The target is guanylate kinase from Bacillota.

Target sequence: MKNKGLLIVLSGPSGVGKGTICEKLVGARDDISVSVSVTTRKPRVIDKEGVTYFFRSRSEFEEMIKANKFLEWAEYSGNYYGTPVELIDEKLERGEDVILEIEVQGALKVLGKRKDALSVFVAPPDEEALYARLRNRGTETEEQIEKRIKAAEEELKHKNKYDYIVVNDVLEDAVVEIERIIKNEKEKDAK

Starting nanobody, numbered sequentially: QVQLVESGGGLVQPGGSLRLSCAASGFTFSNSAMTWVRQAPGKGPEWIAVIGPDGGFERTDSTKGRFTISRDNAKNTLYLQMTSLKPEDTALYYCAKIYLRHDEILYRGPGTQVTVSS

Co-folded model of the target and the binder:
Amino acid sequence: MKNKGLLIVLSGPSGVGKGTICEKLVGARDDISVSVSVTTRKPRVIDKEGVTYFFRSRSEFEEMIKANKFLEWAEYSGNYYGTPVELIDEKLERGEDVILEIEVQGALKVLGKRKDALSVFVAPPDEEALYARLRNRGTETEEQIEKRIKAAEEELKHKNKYDYIVVNDVLEDAVVEIERIIKNEKEKDAK
Amino acid sequence: QVQLVESGGGLVQPGGSLRLSCAASGFTFSNSAMTWVRQAPGKGPEWIAVIGPDGGFERTDSTKGRFTISRDNAKNTLYLQMTSLKPEDTALYYCAKIYLRHDEILYRGPGTQVTVSS
């Protein structure tokens, strides 16, 4: 119990820098990882099993649902996405912290089920910084950018449902703040 | 510390070829998706190609097959082979580590300038 790893739910709008923060957090320690989701979408030629996703058929996913294999799952654009609970619990039991970098809807489901989860929302310093970051991605049409902006605005409405809000203005400061939050929460559990 | 350092740019005549390189360090390159992006003066960034950890790749239609992304995981190096260069290919070219789940650029290099001019 007292040596158990911490389940960390990390959310924030597209473009806020969640991926970079996750990369920095897991690069600094050997005892923390980001959960890899299961999906029913077909792998693209650039995907890799167990790295980008675990790829499963729709029927396999539905059997996993029936067997309570997911901490949370949802359907997006005709495909299922889910967080595999068994691997997460195994890591937590051996003292490894696990980050769930997931959308707000999935995050809220986890927070409803796992009262011991630590939740962090990463916010931009202001709306203009967010819009600039979204437009600077370089891989999308104007229509796709507008959809991302709208989705980001919707996600921001939920930030106050999280235990902590961390503003990513300077990347290194945001990472240090999240590390401090994690350390403090682990010290509470040790007492 | 993540570093991405591009090289191989320069001045080239129309119809010419260049090979850009991107030396990567500070992360597990062999498990990472990588991309090339260009930005011409006064324009927004334009992705060129993306390559997965195992070498599967996608590329933009706008270069009409003239550019090929590749990687050497043993050398932690990303490449962009450019052929049949045109003046409209003039831009700053940079490599980036990309998070495929959200198509998010995690880190980018400073870039290397390609200028196609007679």

All structures and binding effects here are computed, and confirming them would take experiments.

The first mutant, p.Glu58Gln, changes a CDR2 residue that rests against target Ile46. Computed binding goes up, making this the current lead. Gln58 keeps that contact, while binder His102 and Glu104 gain packing against target Glu101 and Gly19, respectively. A neutral amide probably suits the hydrophobic isoleucine better than a charge does.

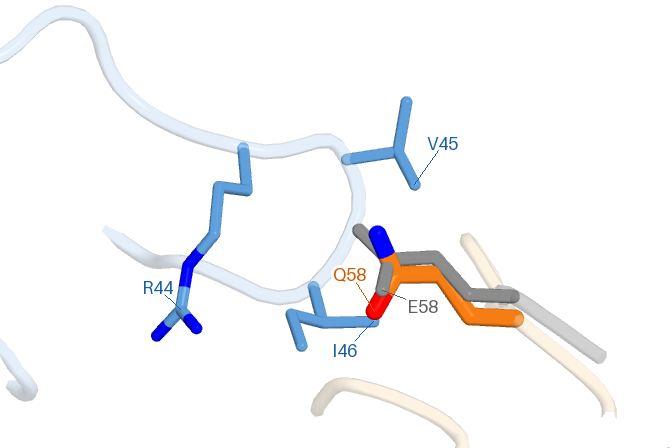
Binder p.Glu58Gln, with the old side chain gray, the new one orange, and target Arg44, Val45 and Ile46 blue. Here and below, any dashes link polar atoms that lie close in one sampled model; a bond that most other predictions lack is treated as absent in the text.

In CDR3, p.Glu104Asp shortens a side chain that lies against target Gly17 and Gly19 and hydrogen-bonds to Thr20 and the backbone of Gly19 and Thr20. Computed binding goes down. No reliable pose emerges, but aspartate may be too short to reach those partners.

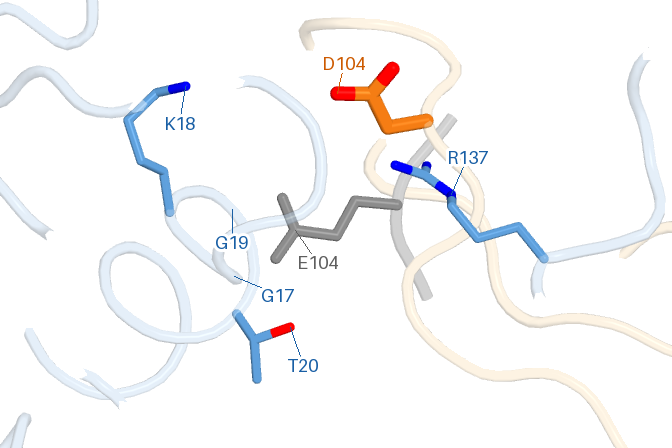
Binder p.Glu104Asp beside target Gly17, Gly19 and Thr20.

With p.Gly56Phe, an aromatic ring replaces a CDR2 glycine that only grazes target Val45 and Ile46. Computed binding drops sharply. The nanobody cannot be placed with confidence, possibly because the ring needs more room than the site offers.

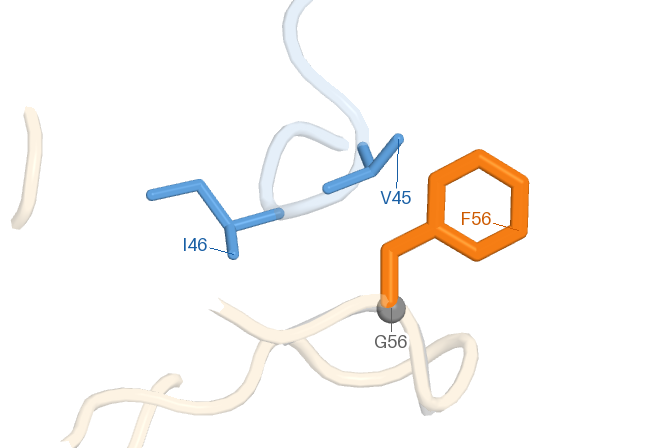
Binder p.Gly56Phe, overlaid on the current lead's pose, near target Val45 and Ile46.

Binder His102, in CDR3, packs against and hydrogen-bonds to target Glu101, and its backbone bonds to target Arg137. With p.His102Lys, computed binding goes far down and the pose becomes uncertain. Lysine looks like a natural partner for glutamate, but the ring's shape and bonding geometry may matter more than charge.

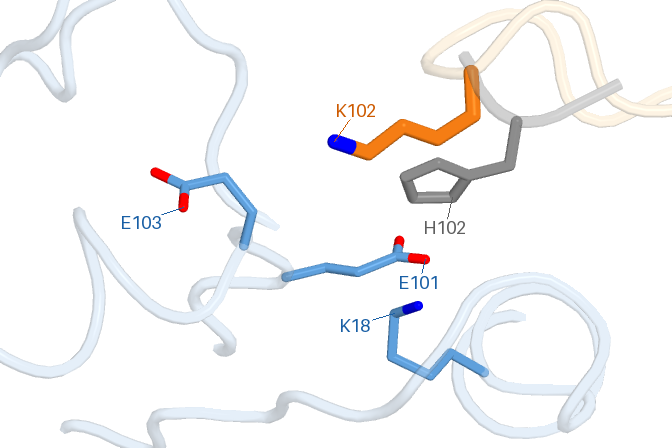
Binder p.His102Lys among target Lys18, Glu101 and Glu103.

The replacement p.Glu104His revisits the glutamate that bonds to target Gly19 and Thr20. Computed binding falls steeply, leaving no dependable pose. Backbone amides in a glycine-rich loop make a good home for an anion, so this position probably needs both glutamate's charge and its length.

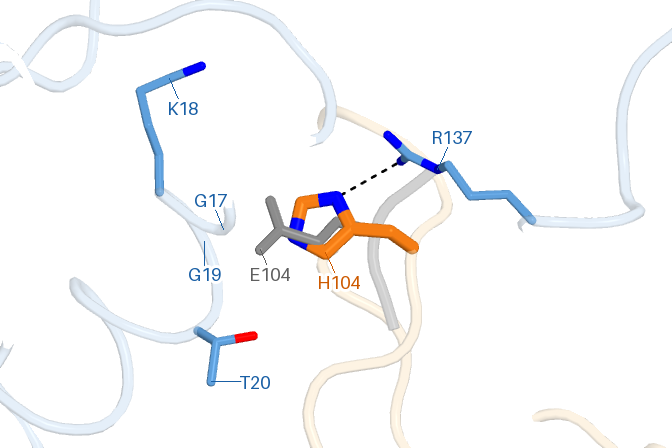
Binder p.Glu104His at the target loop from Gly17 to Thr20.

Back in CDR2, p.Gly52Leu adds a branched side chain where the binder just brushes target Ile46. The result is a large drop in computed binding. No convincing complex is predicted; leucine may crowd the interface or distort its own loop.

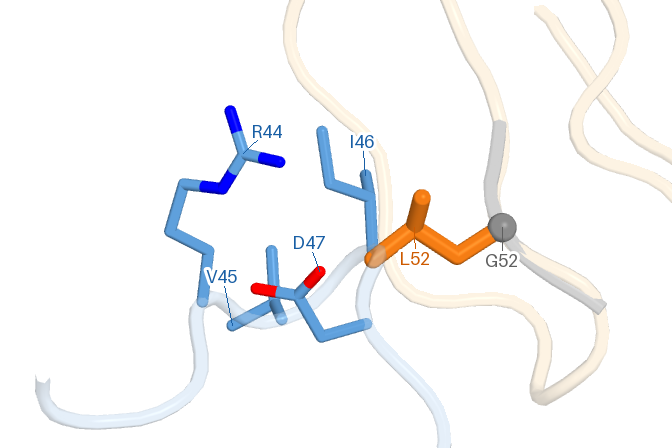
Binder p.Gly52Leu, overlaid on the current lead's pose, near target Arg44 through Asp47.

The mutant p.Ile105Arg puts a charge at a CDR3 position in faint contact with target Thr20. Computed binding goes down a long way, and the placement is unresolved. So small a contact does not explain the loss, though isoleucine might help shape the loop.

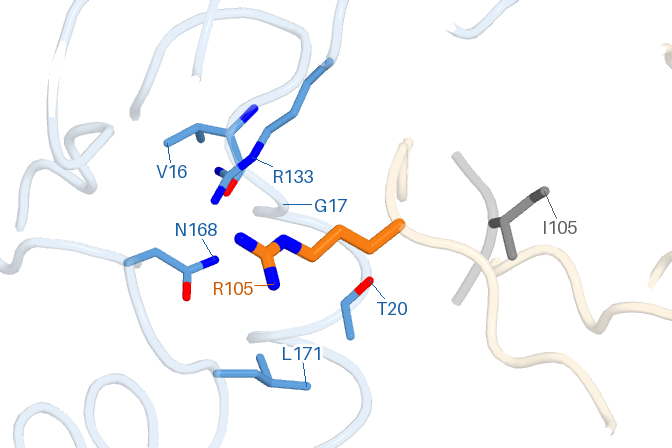
Binder p.Ile105Arg, overlaid on the current lead's pose, near target Gly17, Thr20 and Arg133.

Next, p.Arg101Pro replaces a CDR3 arginine that hydrogen-bonds to target Ser37 and the backbone of target Glu101. Computed binding rises, and this mutant becomes the current lead. Pro101 sits against target Tyr53 and binder Leu100 reaches target Thr52, although binder Tyr99 loses its packing on target Gly19 and its bond to target Glu101. Proline plausibly stiffens the loop while offering the aromatic ring a compact nonpolar surface.

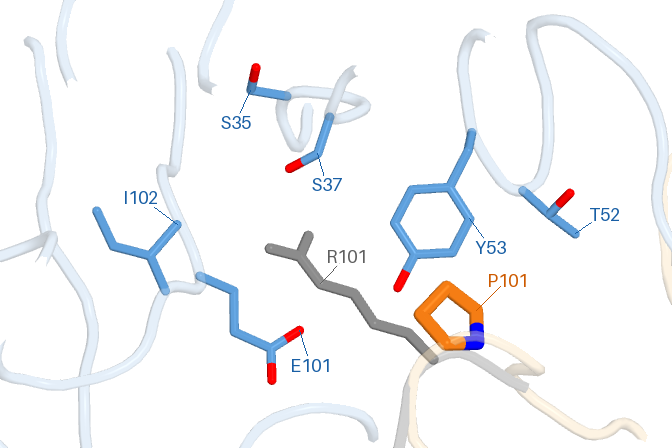
Binder p.Arg101Pro with target Ser37, Thr52, Tyr53 and Glu101.

With p.Pro101Ser, the ring against target Tyr53 gives way to a small polar side chain. Computed binding goes down heavily. There is no trustworthy pose, perhaps because serine supplies neither proline's rigidity nor its packing.

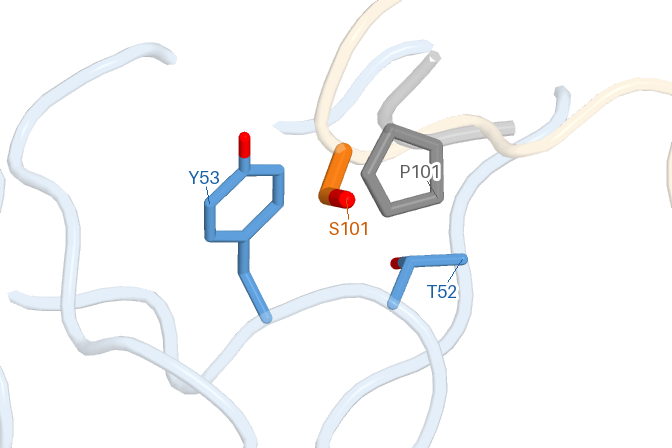
Binder p.Pro101Ser next to target Thr52 and Tyr53.

The replacement p.Gly56Ala adds a methyl group to the glycine that skims target Val45 and Ile46. Computed binding goes up, so alanine joins the current lead. Its own contact stays light, but the pose shifts. The backbones of binder Leu100 and Pro101 now bond to target Arg44 and Tyr53, respectively, and Pro101 also meets target Thr52. Binder Asn31 loses its hydrogen bond to target Lys48, and binder Pro53 and Asp54 stop packing there. A methyl may nudge the nanobody into a better seat where phenylalanine is too bulky.

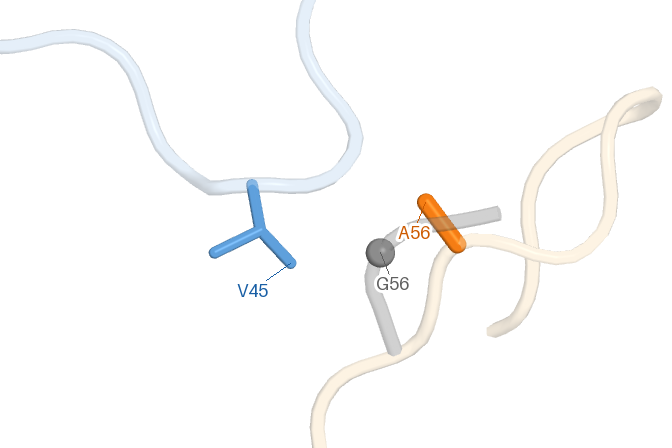
Binder p.Gly56Ala beside target Val45.

In CDR3, p.Leu100Gly removes a side chain lying against target Ile46 and Thr52. Down goes computed binding. The backbone bond to target Arg44 survives, but the leucine's packing is gone and the pose moves. Among other changes, binder Ala33 replaces binder Val50 against target Ile46, and binder Leu106 loses its backbone bond to target Thr20. The leucine seems to act as a hydrophobic anchor.

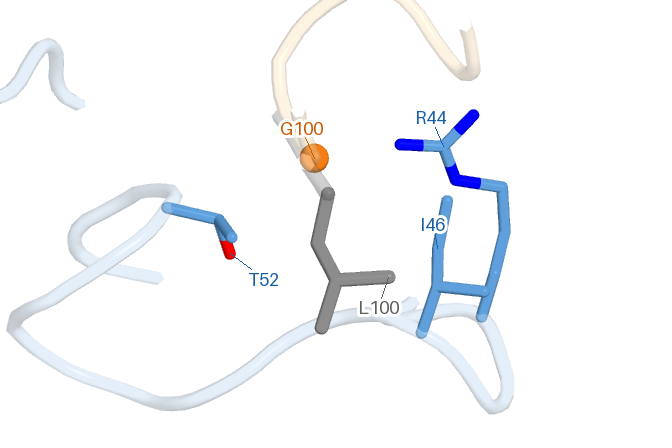
Binder p.Leu100Gly with target Arg44, Ile46 and Thr52.

At the same position, p.Leu100Asn offers target Ile46 and Thr52 an amide of roughly leucine's size. Computed binding falls far below that of the current lead, with no credible pose. Filling the space is apparently insufficient if the side chain is polar.

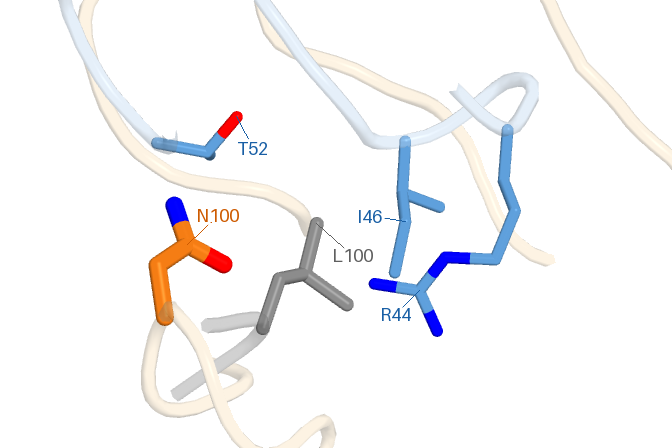
Binder p.Leu100Asn facing target Arg44, Ile46 and Thr52.

The mutant p.Val50Thr swaps a methyl for a hydroxyl on a CDR2 residue touching target Ile46. Computed binding holds about level, and valine stays. Threonine keeps the contact, probably through its similar shape, while binder Gln58 gains packing on target Ile46 and binder His102 loses packing on target Glu101.

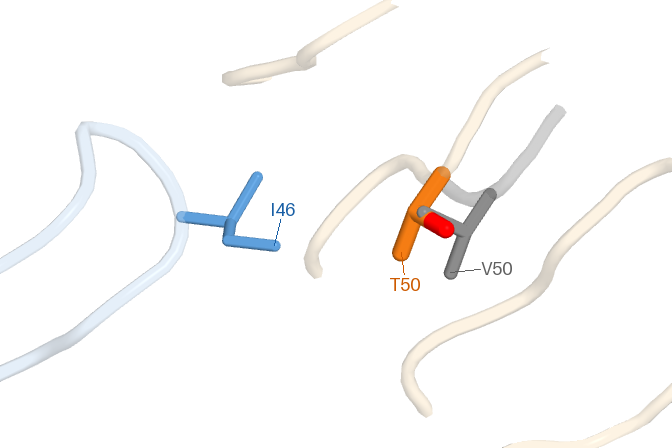
Binder p.Val50Thr against target Ile46.

Now p.Pro101Ser is made in the Ala56 background, where the proline contacts target Thr52 and Tyr53 and its backbone bonds to Tyr53. Again computed binding goes sharply down and the pose is unreliable. The shifted interface appears to depend on the ring too.

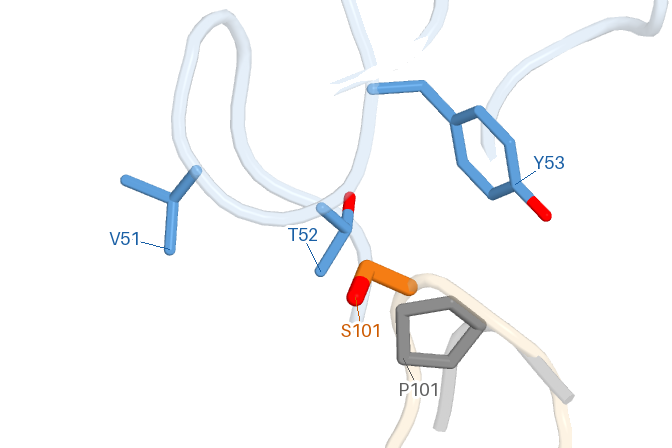
Binder p.Pro101Ser near target Val51, Thr52 and Tyr53.

With p.Gln58Leu, a hydrophobic residue replaces a glutamine that by now makes only glancing contact with target Arg44, Val45 and Ile46. Computed binding climbs, and the current lead takes on the leucine. Leu58 packs against all three. The progression from glutamate through glutamine to leucine suggests that this patch prefers nonpolar surface.

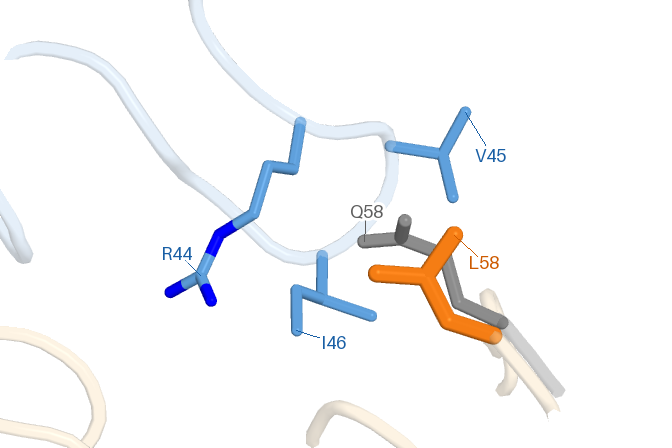
Binder p.Gln58Leu alongside target Arg44, Val45 and Ile46.

Binder Leu106, in CDR3, covers target Gly19 and bonds through its backbone to target Thr20. On making p.Leu106His, computed binding goes down markedly. Histidine still touches Gly19, but the Thr20 bond disappears, as does the bond from binder Glu104 to the Gly19 backbone. The polar ring may unsettle the grip on this target loop.

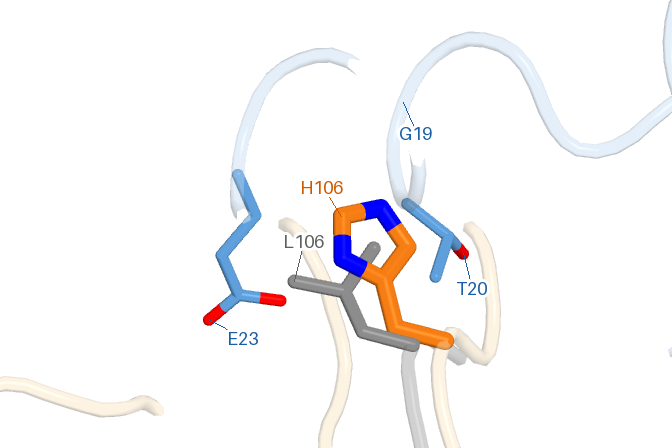
Binder p.Leu106His with target Gly19, Thr20 and Glu23.

The replacement p.Tyr99Asp alters a CDR3 tyrosine that scarcely reaches target Val34 and Glu101. Computed binding declines. Asp99 puts a negative charge close to target Glu101, so repulsion is the likely cause.

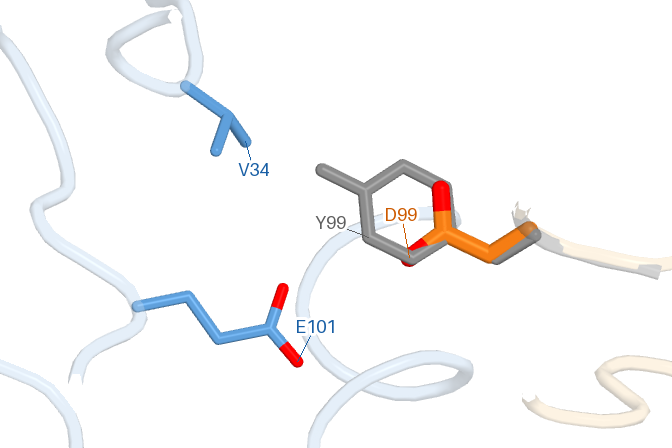
Binder p.Tyr99Asp near target Val34 and Glu101.

In p.Pro101Tyr, a large aromatic residue replaces the proline nestled against target Thr52 and Tyr53. Computed binding plunges, and no pose is well supported. Tyrosine may be too big for that spot and, like serine and arginine, lacks proline's backbone constraint.

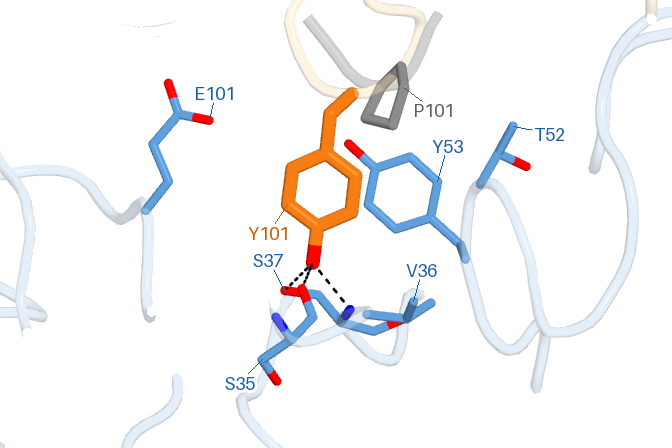
Binder p.Pro101Tyr among target Ser37, Thr52, Tyr53 and Glu101.

The best design overall is p.Gly56Ala + p.Glu58Leu + p.Arg101Pro, with a confidently predicted interface and computed binding far above that of the start.

Final sequence: QVQLVESGGGLVQPGGSLRLSCAASGFTFSNSAMTWVRQAPGKGPEWIAVIGPDGAFLRTDSTKGRFTISRDNAKNTLYLQMTSLKPEDTALYYCAKIYLPHDEILYRGPGTQVTVSS

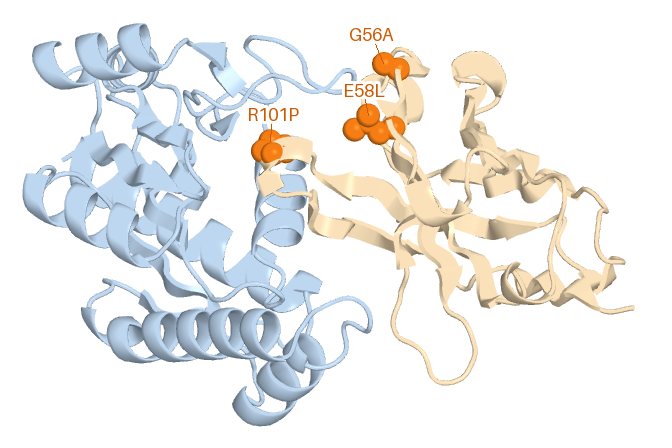
The whole final complex, with the target pale blue, the binder pale orange and the side chains that differ from the start as orange spheres.

The predictions favor a binder that covers two parts of this target. Around target Arg44 to Ile46, Thr52 and Tyr53, they favor nonpolar side chains of well-matched size: leucine at binder positions 58 and 100, proline at 101, and a small alanine at 56, which packs on target Val45 in the final model. Binder position 50 accepts valine or threonine. At target Gly19 and Thr20, they favor binder Glu104 and Leu106, with binder His102 against nearby target Glu101. Salt bridges from binder Lys97 to target Glu23 and binder Asp103 to target Arg44, plus binder Tyr107 on target Thr20, complete the modelled interface, though no mutant tests them.

The binder changes to avoid are bulk at 52 or 56, glycine or asparagine at 100, loss of the proline at 101, and a shorter or non-acidic side chain at 104. The predictions also disfavor aspartate at 99, lysine at 102, arginine at 105 and histidine at 106.